# Nanobody substitutions against a RICIN domain-containing protein

Target, a RICIN domain-containing protein from Thermomonosporaceae: MPDHTNAIPTGKVLIVHKVINAYLMPDGISDAETSDNDELQTYWVDPWPNNASVYWVFEPARDRPGAYYIRSQPNQRYLGIRGDVAKADAVVTLRMNENNAGLWEPVPIPGLPDNPNHPVVRALRLRGTNFAMATGGNLPNRDAEIHLDRAWDGEFNFYHAFLLIPEASVVTRP

Starting nanobody: DVQLQESGGGLVQAGGSLRLSCAASGSILRILEVGWWRQAPGKEREFVARIIANVLITLADSVKGRFTISIDSAENTLALQMNRLKPEDTAVYYCFAEGLREYWGQGTQVTVSS

Predicted structure:
Amino acid sequence: MPDHTNAIPTGKVLIVHKVINAYLMPDGISDAETSDNDELQTYWVDPWPNNASVYWVFEPARDRPGAYYIRSQPNQRYLGIRGDVAKADAVVTLRMNENNAGLWEPVPIPGLPDNPNHPVVRALRLRGTNFAMATGGNLPNRDAEIHLDRAWDGEFNFYHAFLLIPEASVVTRP
Amino acid sequence: DVQLQESGGGLVQAGGSLRLSCAASGSILRILEVGWWRQAPGKEREFVARIIANVLITLADSVKGRFTISIDSAENTLALQMNRLKPEDTAVYYCFAEGLREYWGQGTQVTVSS
């Protein structure tokens, strides 16, 4: 049996949307240090050597088993919700303070079982809600917003599906 | 819809080499998982090699050190370089792609004679 006791990597990871094969990263880094609501984007190119922009860390939340802060590595900001209200189509953004951070639960998706030869695939549910991160579909758009989407018929699906690829597993193309 | 077409199969002596190619109708770099599977007569289809998210390469233990998988972005092809071939590598080799759904090529026969 594959070992599922620690499915969430503890170091730096790429977050990749399964349907569009696109990497999550901050959008518009020039104002990242001064902005509390930086937008996100999806992007599908090789991770650059020494480029922290495409990497994230899942930081376990104290006293909240199964919940994580998700932190952008270039600026240590937290994934959260614009306006702090969990609802359909709420925009996922970068927040400067832990108090405004989302608490994210990586949950299995029906029909996408764990595979020991494959990176873990999870919906990233906002704790206490029936919403998870999603993109606007299967378009290969690097400027697409990341937003909350409700579970469909009580279940998350491939539109909510993200791969978590450990940095150590990345093979830089020549 | 992605259409996949393999080429490069054939007959080769043990110890020899072959290079398989798989042409895709859409951009391979936009497909989450691409790879190769093979099926010998009377056996289940088995995994050979894959690339996930353009950056994660995995090979089956039986082919590590002998096979190399790569994407040629300029030609928009997936390649499998097979070296030091053995009779047990004889199989139909399938190009495989998975994003929203699974896509398979028609397969190409590789036969390794002793």

The nanobody's CDR1 lies against target Lys18, Asn21, Trp44 and Leu163. CDR2 spans a surface that includes Val16, Pro47, His118, Pro119 and Ser169 to Val171, while CDR3 reaches Val19 and Phe158. Numbering is sequential along each chain and follows no antibody scheme.

Every structure and effect on binding here is computed, not measured. Each mutant is made from the best design so far, the incumbent, and compared with it.

## Leu100Thr

Binder Leu100, in CDR3, rests against target Val19 and Phe158. What does a smaller, more polar threonine do?

Prediction: The calculation shows little difference, and the incumbent stays. Threonine keeps both contacts, so leucine's full bulk seems unnecessary.

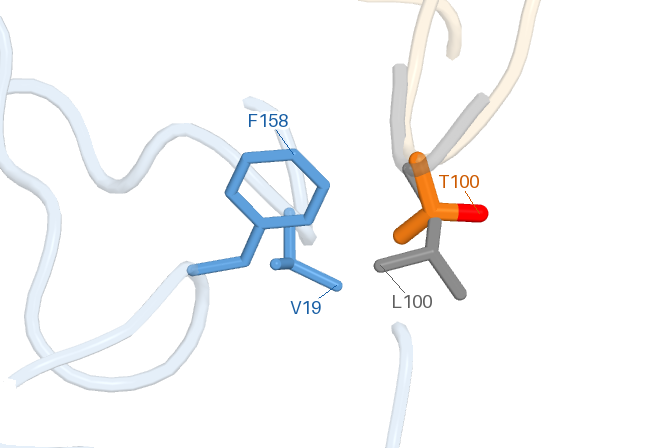
Leu100Thr beside target Val19 and Phe158, with the old side chain gray, the new one orange and target residues blue. Throughout, dashed lines are the polar contacts of just the one model drawn; the description keeps to bonds found in a majority of the models.

## Leu32Val

Binder Leu32, in CDR1, sits against target Lys18, Asn21 and Leu163. How does valine compare?

Prediction: The mutant comes out ahead and becomes the incumbent. Valine touches the same residues, suggesting that a shorter hydrophobic side chain fits this space more comfortably.

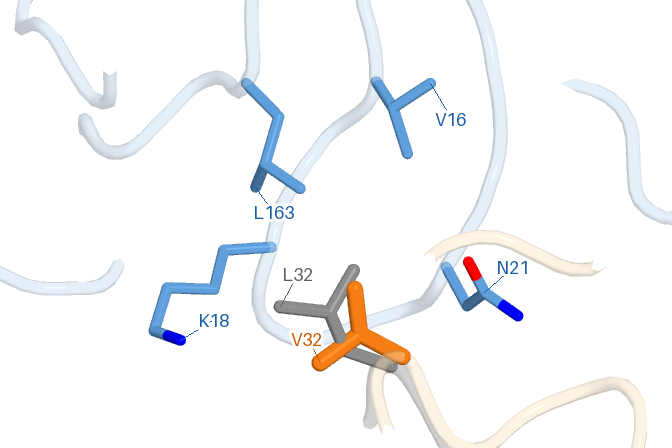
Leu32Val with target Val16, Lys18, Asn21 and Leu163.

## Val55Tyr

Binder Val55, in CDR2, contacts target Pro47 and Val170 and forms a backbone-to-backbone hydrogen bond with Val171. What follows from introducing tyrosine?

Prediction: Tyrosine is strongly disfavored by the calculation and is dropped. It touches Pro49, Val170 and Arg173, but the Val171 bond disappears. The large ring probably pushes the backbones apart.

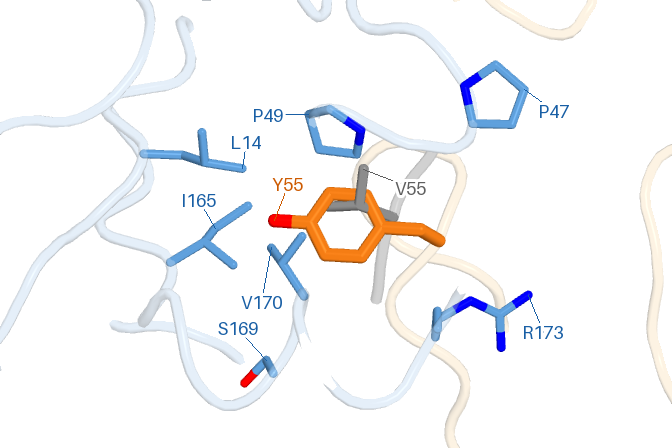
Val55Tyr with target Pro47, Pro49, Val170 and Arg173.

## Asn54Pro and Leu100Met

Binder Asn54, in CDR2, hydrogen-bonds to target Asn21 and touches Pro47, while Leu100 meets Val19 and Phe158. How do proline and methionine fare together?

Prediction: The predicted effect is negative, so neither is kept. Methionine preserves leucine's contacts, but proline only grazes Asn21, and binder Ile31 also loses its backbone bond to that residue. Disrupted bonding around Asn21 is the likely cause, though neither substitution is tested alone.

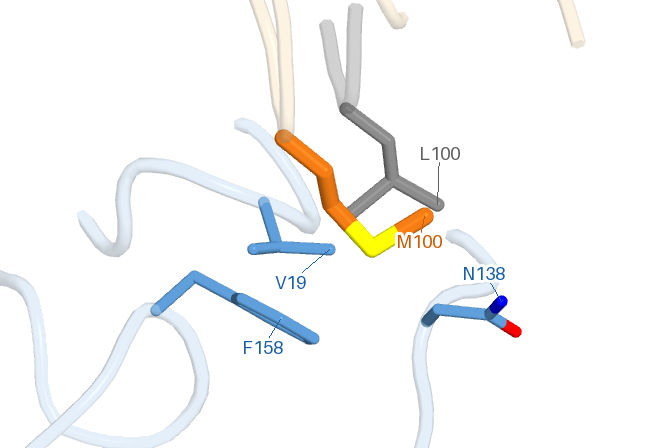
Leu100Met with target Val19, Asn138 and Phe158.

## Thr58Asp

Binder Thr58, in CDR2, just brushes target Asn117. Does a negative charge matter here?

Prediction: The two designs are about level by the score, and threonine stays. Aspartate makes equally faint contact, as might be expected at the interface's edge.

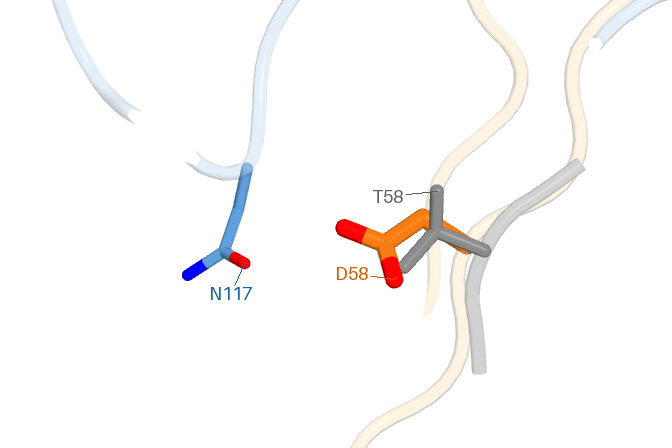
Thr58Asp near target Asn117.

## Ile31Gln

Binder Ile31, in CDR1, hydrogen-bonds through its backbone to target Asn21. What changes with polar glutamine?

Prediction: The calculation has no clear preference, leaving the incumbent in place. The bond persists, presumably because it does not involve the binder's side chain.

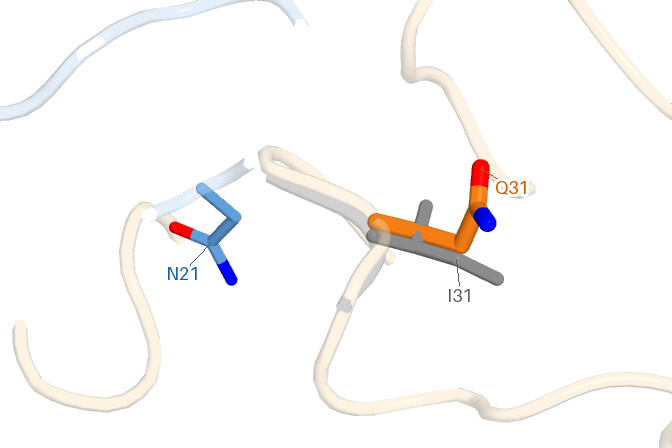
Ile31Gln near target Asn21.

## Arg50Glu

Binder Arg50, in CDR2, leans against target His118. What does reversing its charge do?

Prediction: The predicted effect is negligible, and arginine remains. Glutamate keeps the contact and adds a hydrogen bond to His118, whose benefit may be offset by the cost of shedding water from a carboxylate.

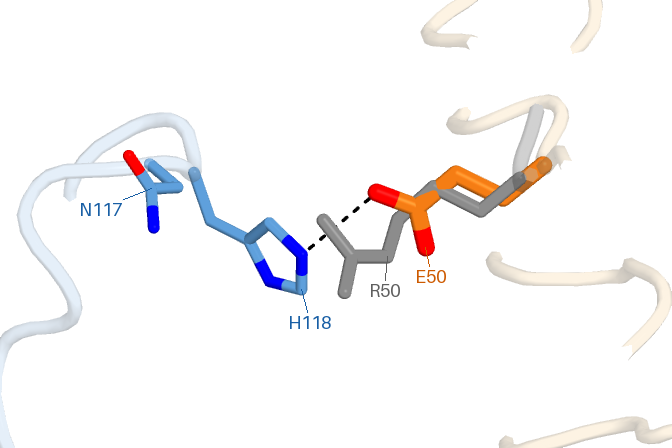
Arg50Glu with target Asn117 and His118.

## Glu33Pro

Binder Glu33, in CDR1, hydrogen-bonds to target His118. How does proline compare?

Prediction: The mutant falls far behind and is discarded. It has no reliably modelled placement on the target, so its contacts cannot be interpreted. Proline lacks both the carboxylate and a backbone NH, and could remove the His118 bond or distort the loop.

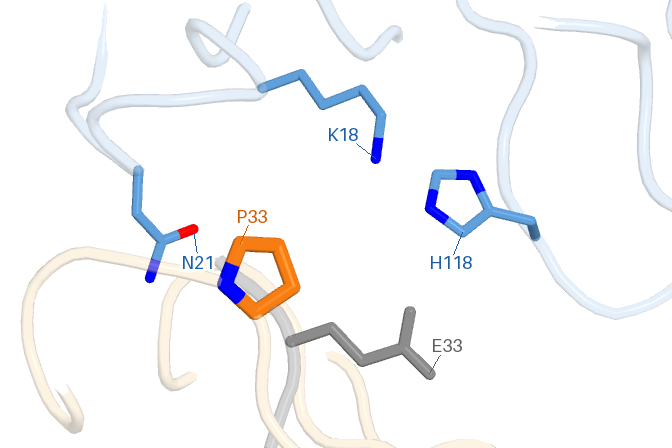
Glu33Pro with target Lys18, Asn21 and His118.

## Leu100Ala

Binder Leu100 still meets target Val19 and Phe158. What happens when it shrinks to alanine?

Prediction: The result is roughly a tie, so leucine stays. Alanine loses Val19 and scarcely reaches Phe158. Together with the threonine result, this suggests that the patch contributes little to predicted binding.

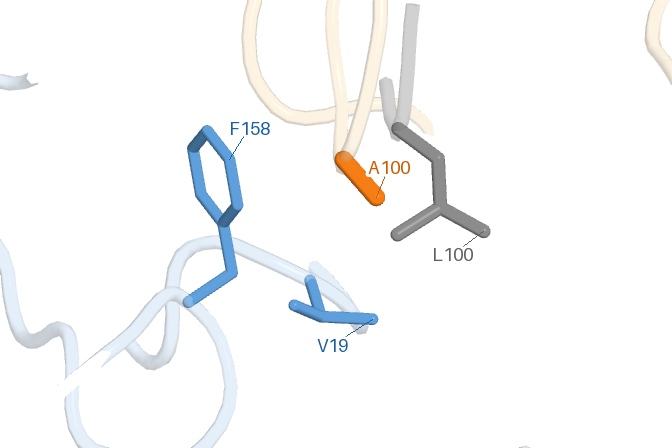
Leu100Ala with target Val19 and Phe158.

## Leu56Met and Glu98Asp

Binder Leu56, in CDR2, contacts target Pro119 and Ser169, while Glu98, in CDR3, grazes Lys18. What do methionine and aspartate do together?

Prediction: The pair is favored by the calculation, and both enter the incumbent. Methionine retains leucine's contacts, and aspartate forms a salt bridge with Lys18. The shorter acid plausibly positions its charge better, but the gain cannot be assigned to either substitution alone.

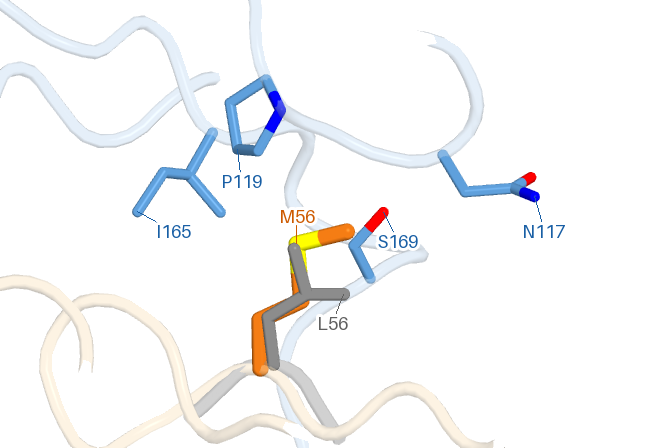
Leu56Met with target Asn117, Pro119, Ile165 and Ser169.

## Leu29Asp and Arg30His

In CDR1, binder Leu29 makes a backbone hydrogen bond to target Asn21, and Arg30 lies against Trp44. How do aspartate and histidine compare?

Prediction: This mutant is inferior by the score and is set aside. Asp29 keeps the backbone bond, while His30 contacts Arg142 instead of Trp44. Losing arginine's contact with the aromatic ring may be costly, although the new negative charge could also contribute.

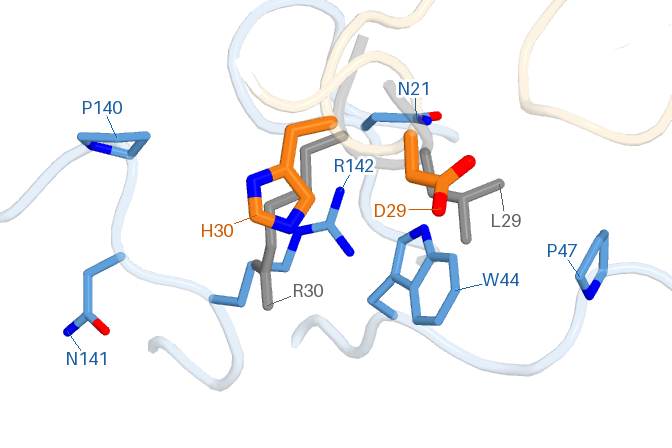
Leu29Asp and Arg30His with target Asn21, Trp44 and Arg142.

## Val32Glu and Ala53Trp

Binder Val32 sits against target Lys18, Asn21 and Leu163. Ala53, in CDR2, touches Val16 and hydrogen-bonds through its backbone to Tyr23. What follows from placing glutamate and tryptophan here?

Prediction: The predicted effect is strongly negative, and the incumbent holds. The model finds no dependable arrangement for the complex. A charge beside Leu163 or a bulky ring in alanine's place could each be responsible.

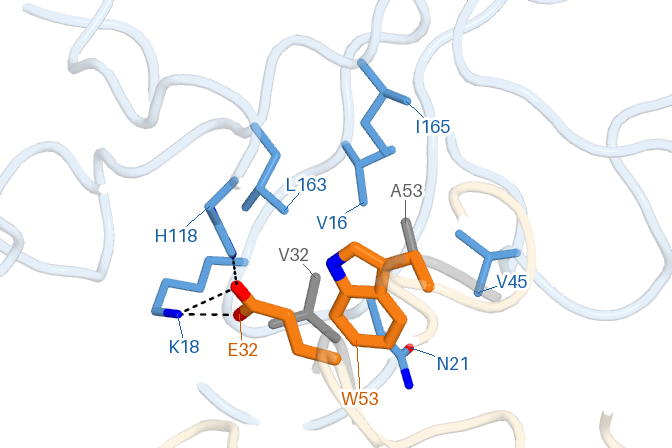
Val32Glu and Ala53Trp with target Val16, Lys18, Asn21 and Leu163.

## Val32Leu

Binder Val32 contacts target Lys18, Asn21 and Leu163. How does the original leucine fare now that Met56 and Asp98 are present?

Prediction: Leucine comes out behind, so valine stays. The contact partners are unchanged and do not explain the difference, but the repeated preference points to a space suited to the shorter side chain.

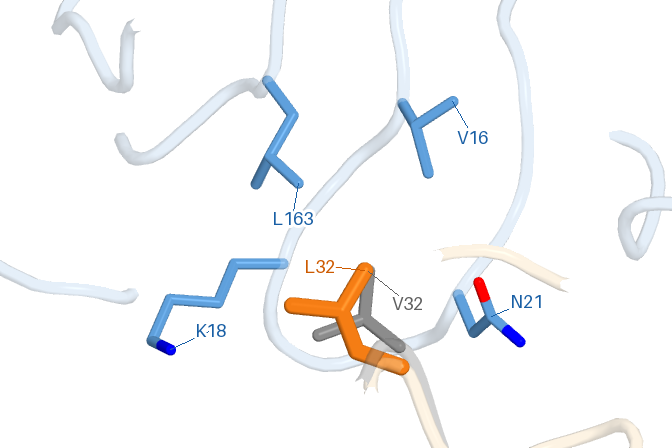
Val32Leu with target Val16, Lys18, Asn21 and Leu163.

## Arg30Ile and Val55Thr

Binder Arg30 rests on target Trp44. In this incumbent, Val55 touches Pro49 and Val170 and pairs with the Val171 backbone. What do isoleucine and threonine do?

Prediction: The calculation disfavors the pair, and neither is retained. Ile30 loses Trp44 and only skims Val19, Ile20, Asn21 and Arg142. Thr55 keeps Val170 and the backbone pairing, and adds a hydrogen bond to the Val171 backbone, but loses Pro49. Either lost contact might outweigh the new bond.

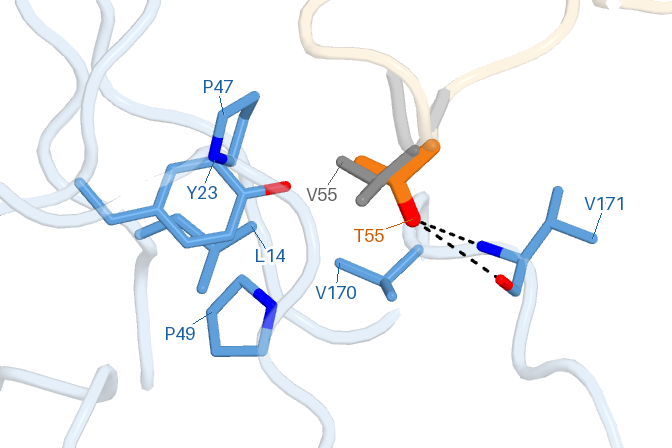
Val55Thr with target Pro47, Pro49, Val170 and Val171.

## Arg50Asn

Binder Arg50 now makes only glancing contact with target Asn115 and His118. How does a short, neutral amide compare?

Prediction: Asparagine is superior by the score and joins the incumbent. It hydrogen-bonds to the backbone of target Asn117, and binder framework residue Phe47 gains contact with Asn117 too. Shorter than arginine or glutamate, and uncharged, it may let this target loop settle closer.

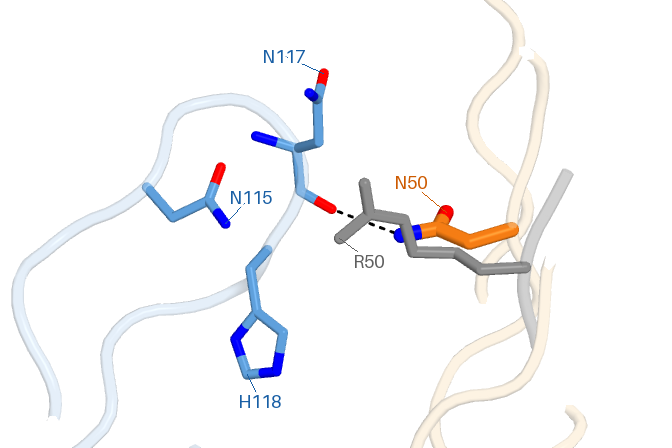
Arg50Asn with target Asn115, Asn117 and His118.

## Leu29Ser

Binder Leu29 bonds to target Asn21 through its backbone. What does a small, polar serine change?

Prediction: Neither design clearly leads, so leucine remains. The backbone bond survives, and binder Val55 picks up contact with target Pro47. As at position 31, the backbone appears to matter more than the side chain.

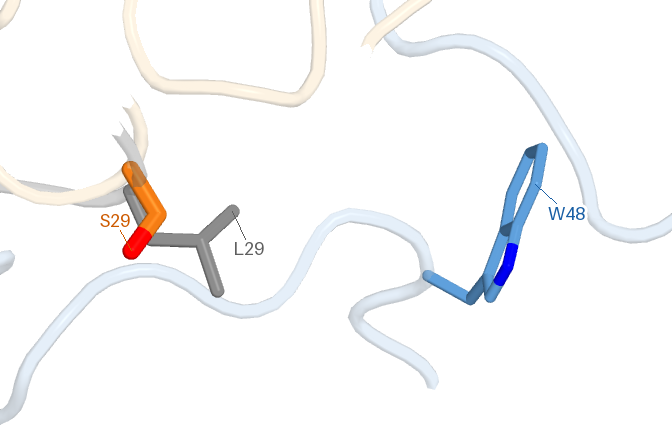
Leu29Ser near target Trp48.

## Val32Ser and Asp98Thr

Binder Val32 touches target Lys18, Asn21 and Leu163, while Asp98 forms a salt bridge with Lys18. How do serine and threonine fare?

Prediction: The mutant comes out behind and is not adopted. Ser32 still touches Lys18 and Asn21 and gains a hydrogen bond to the Lys18 backbone, but loses Leu163. Thr98 hardly reaches Lys18. The new bond apparently cannot replace the hydrophobic contact and salt bridge, whose separate contributions are unresolved.

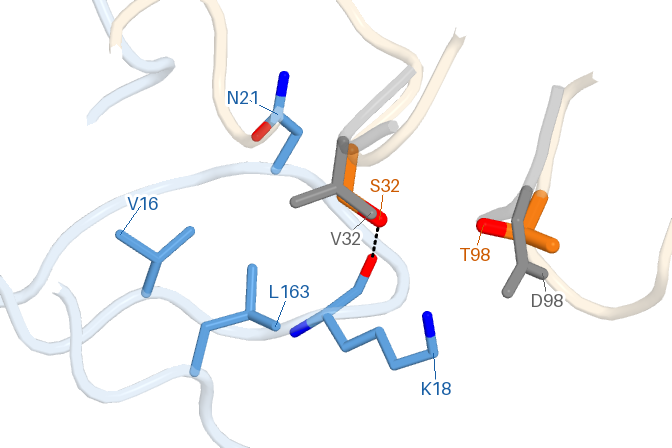
Val32Ser and Asp98Thr with target Val16, Lys18, Asn21 and Leu163.

## The final design

The best design overall carries Leu32Val, Arg50Asn, Leu56Met and Glu98Asp. The calculation strongly favors it over the starting nanobody and models its interface with confidence.

Final sequence: DVQLQESGGGLVQAGGSLRLSCAASGSILRIVEVGWWRQAPGKEREFVANIIANVMITLADSVKGRFTISIDSAENTLALQMNRLKPEDTAVYYCFADGLREYWGQGTQVTVSS

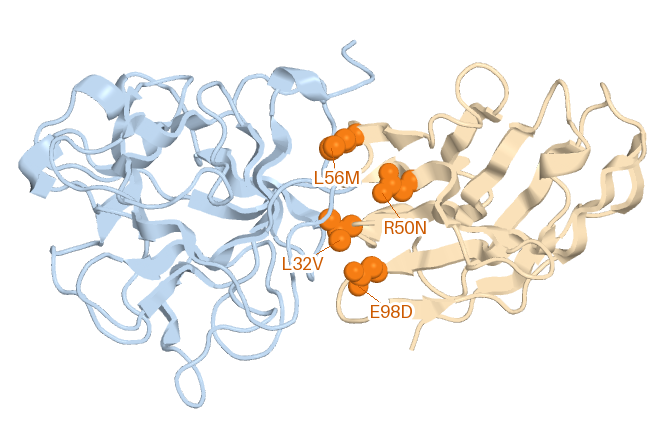
The whole final complex, with the target pale blue, the binder pale orange and side chains that differ from the start as orange spheres.

## What this target wants from a binder

The predictions favor compact side chains at the center of the interface: valine at binder position 32 against target Leu163, valine at 55 with its backbone paired to Val171, and asparagine at 50 bonded to the Asn117 backbone. They also favor, as a pair, Asp98 opposite target Lys18 and Met56 against Pro119, Ile165 and Ser169.

Target Asn21 accepts or donates hydrogen bonds with binder Asn54 and the backbone at 29 and 31, an arrangement that appears worth preserving. Binder positions 29, 31, 58 and 100 tolerate the single substitutions tried.

The predictions argue against proline at binder position 33, tyrosine at 55 and leucine at 32. Evidence from paired substitutions also suggests, less firmly, avoiding proline at 54, tryptophan at 53, polar or charged residues at 32, and the loss of Arg30 or Asp98. An added hydrogen bond is no guarantee of better predicted binding, particularly when hydrophobic contact is lost with it.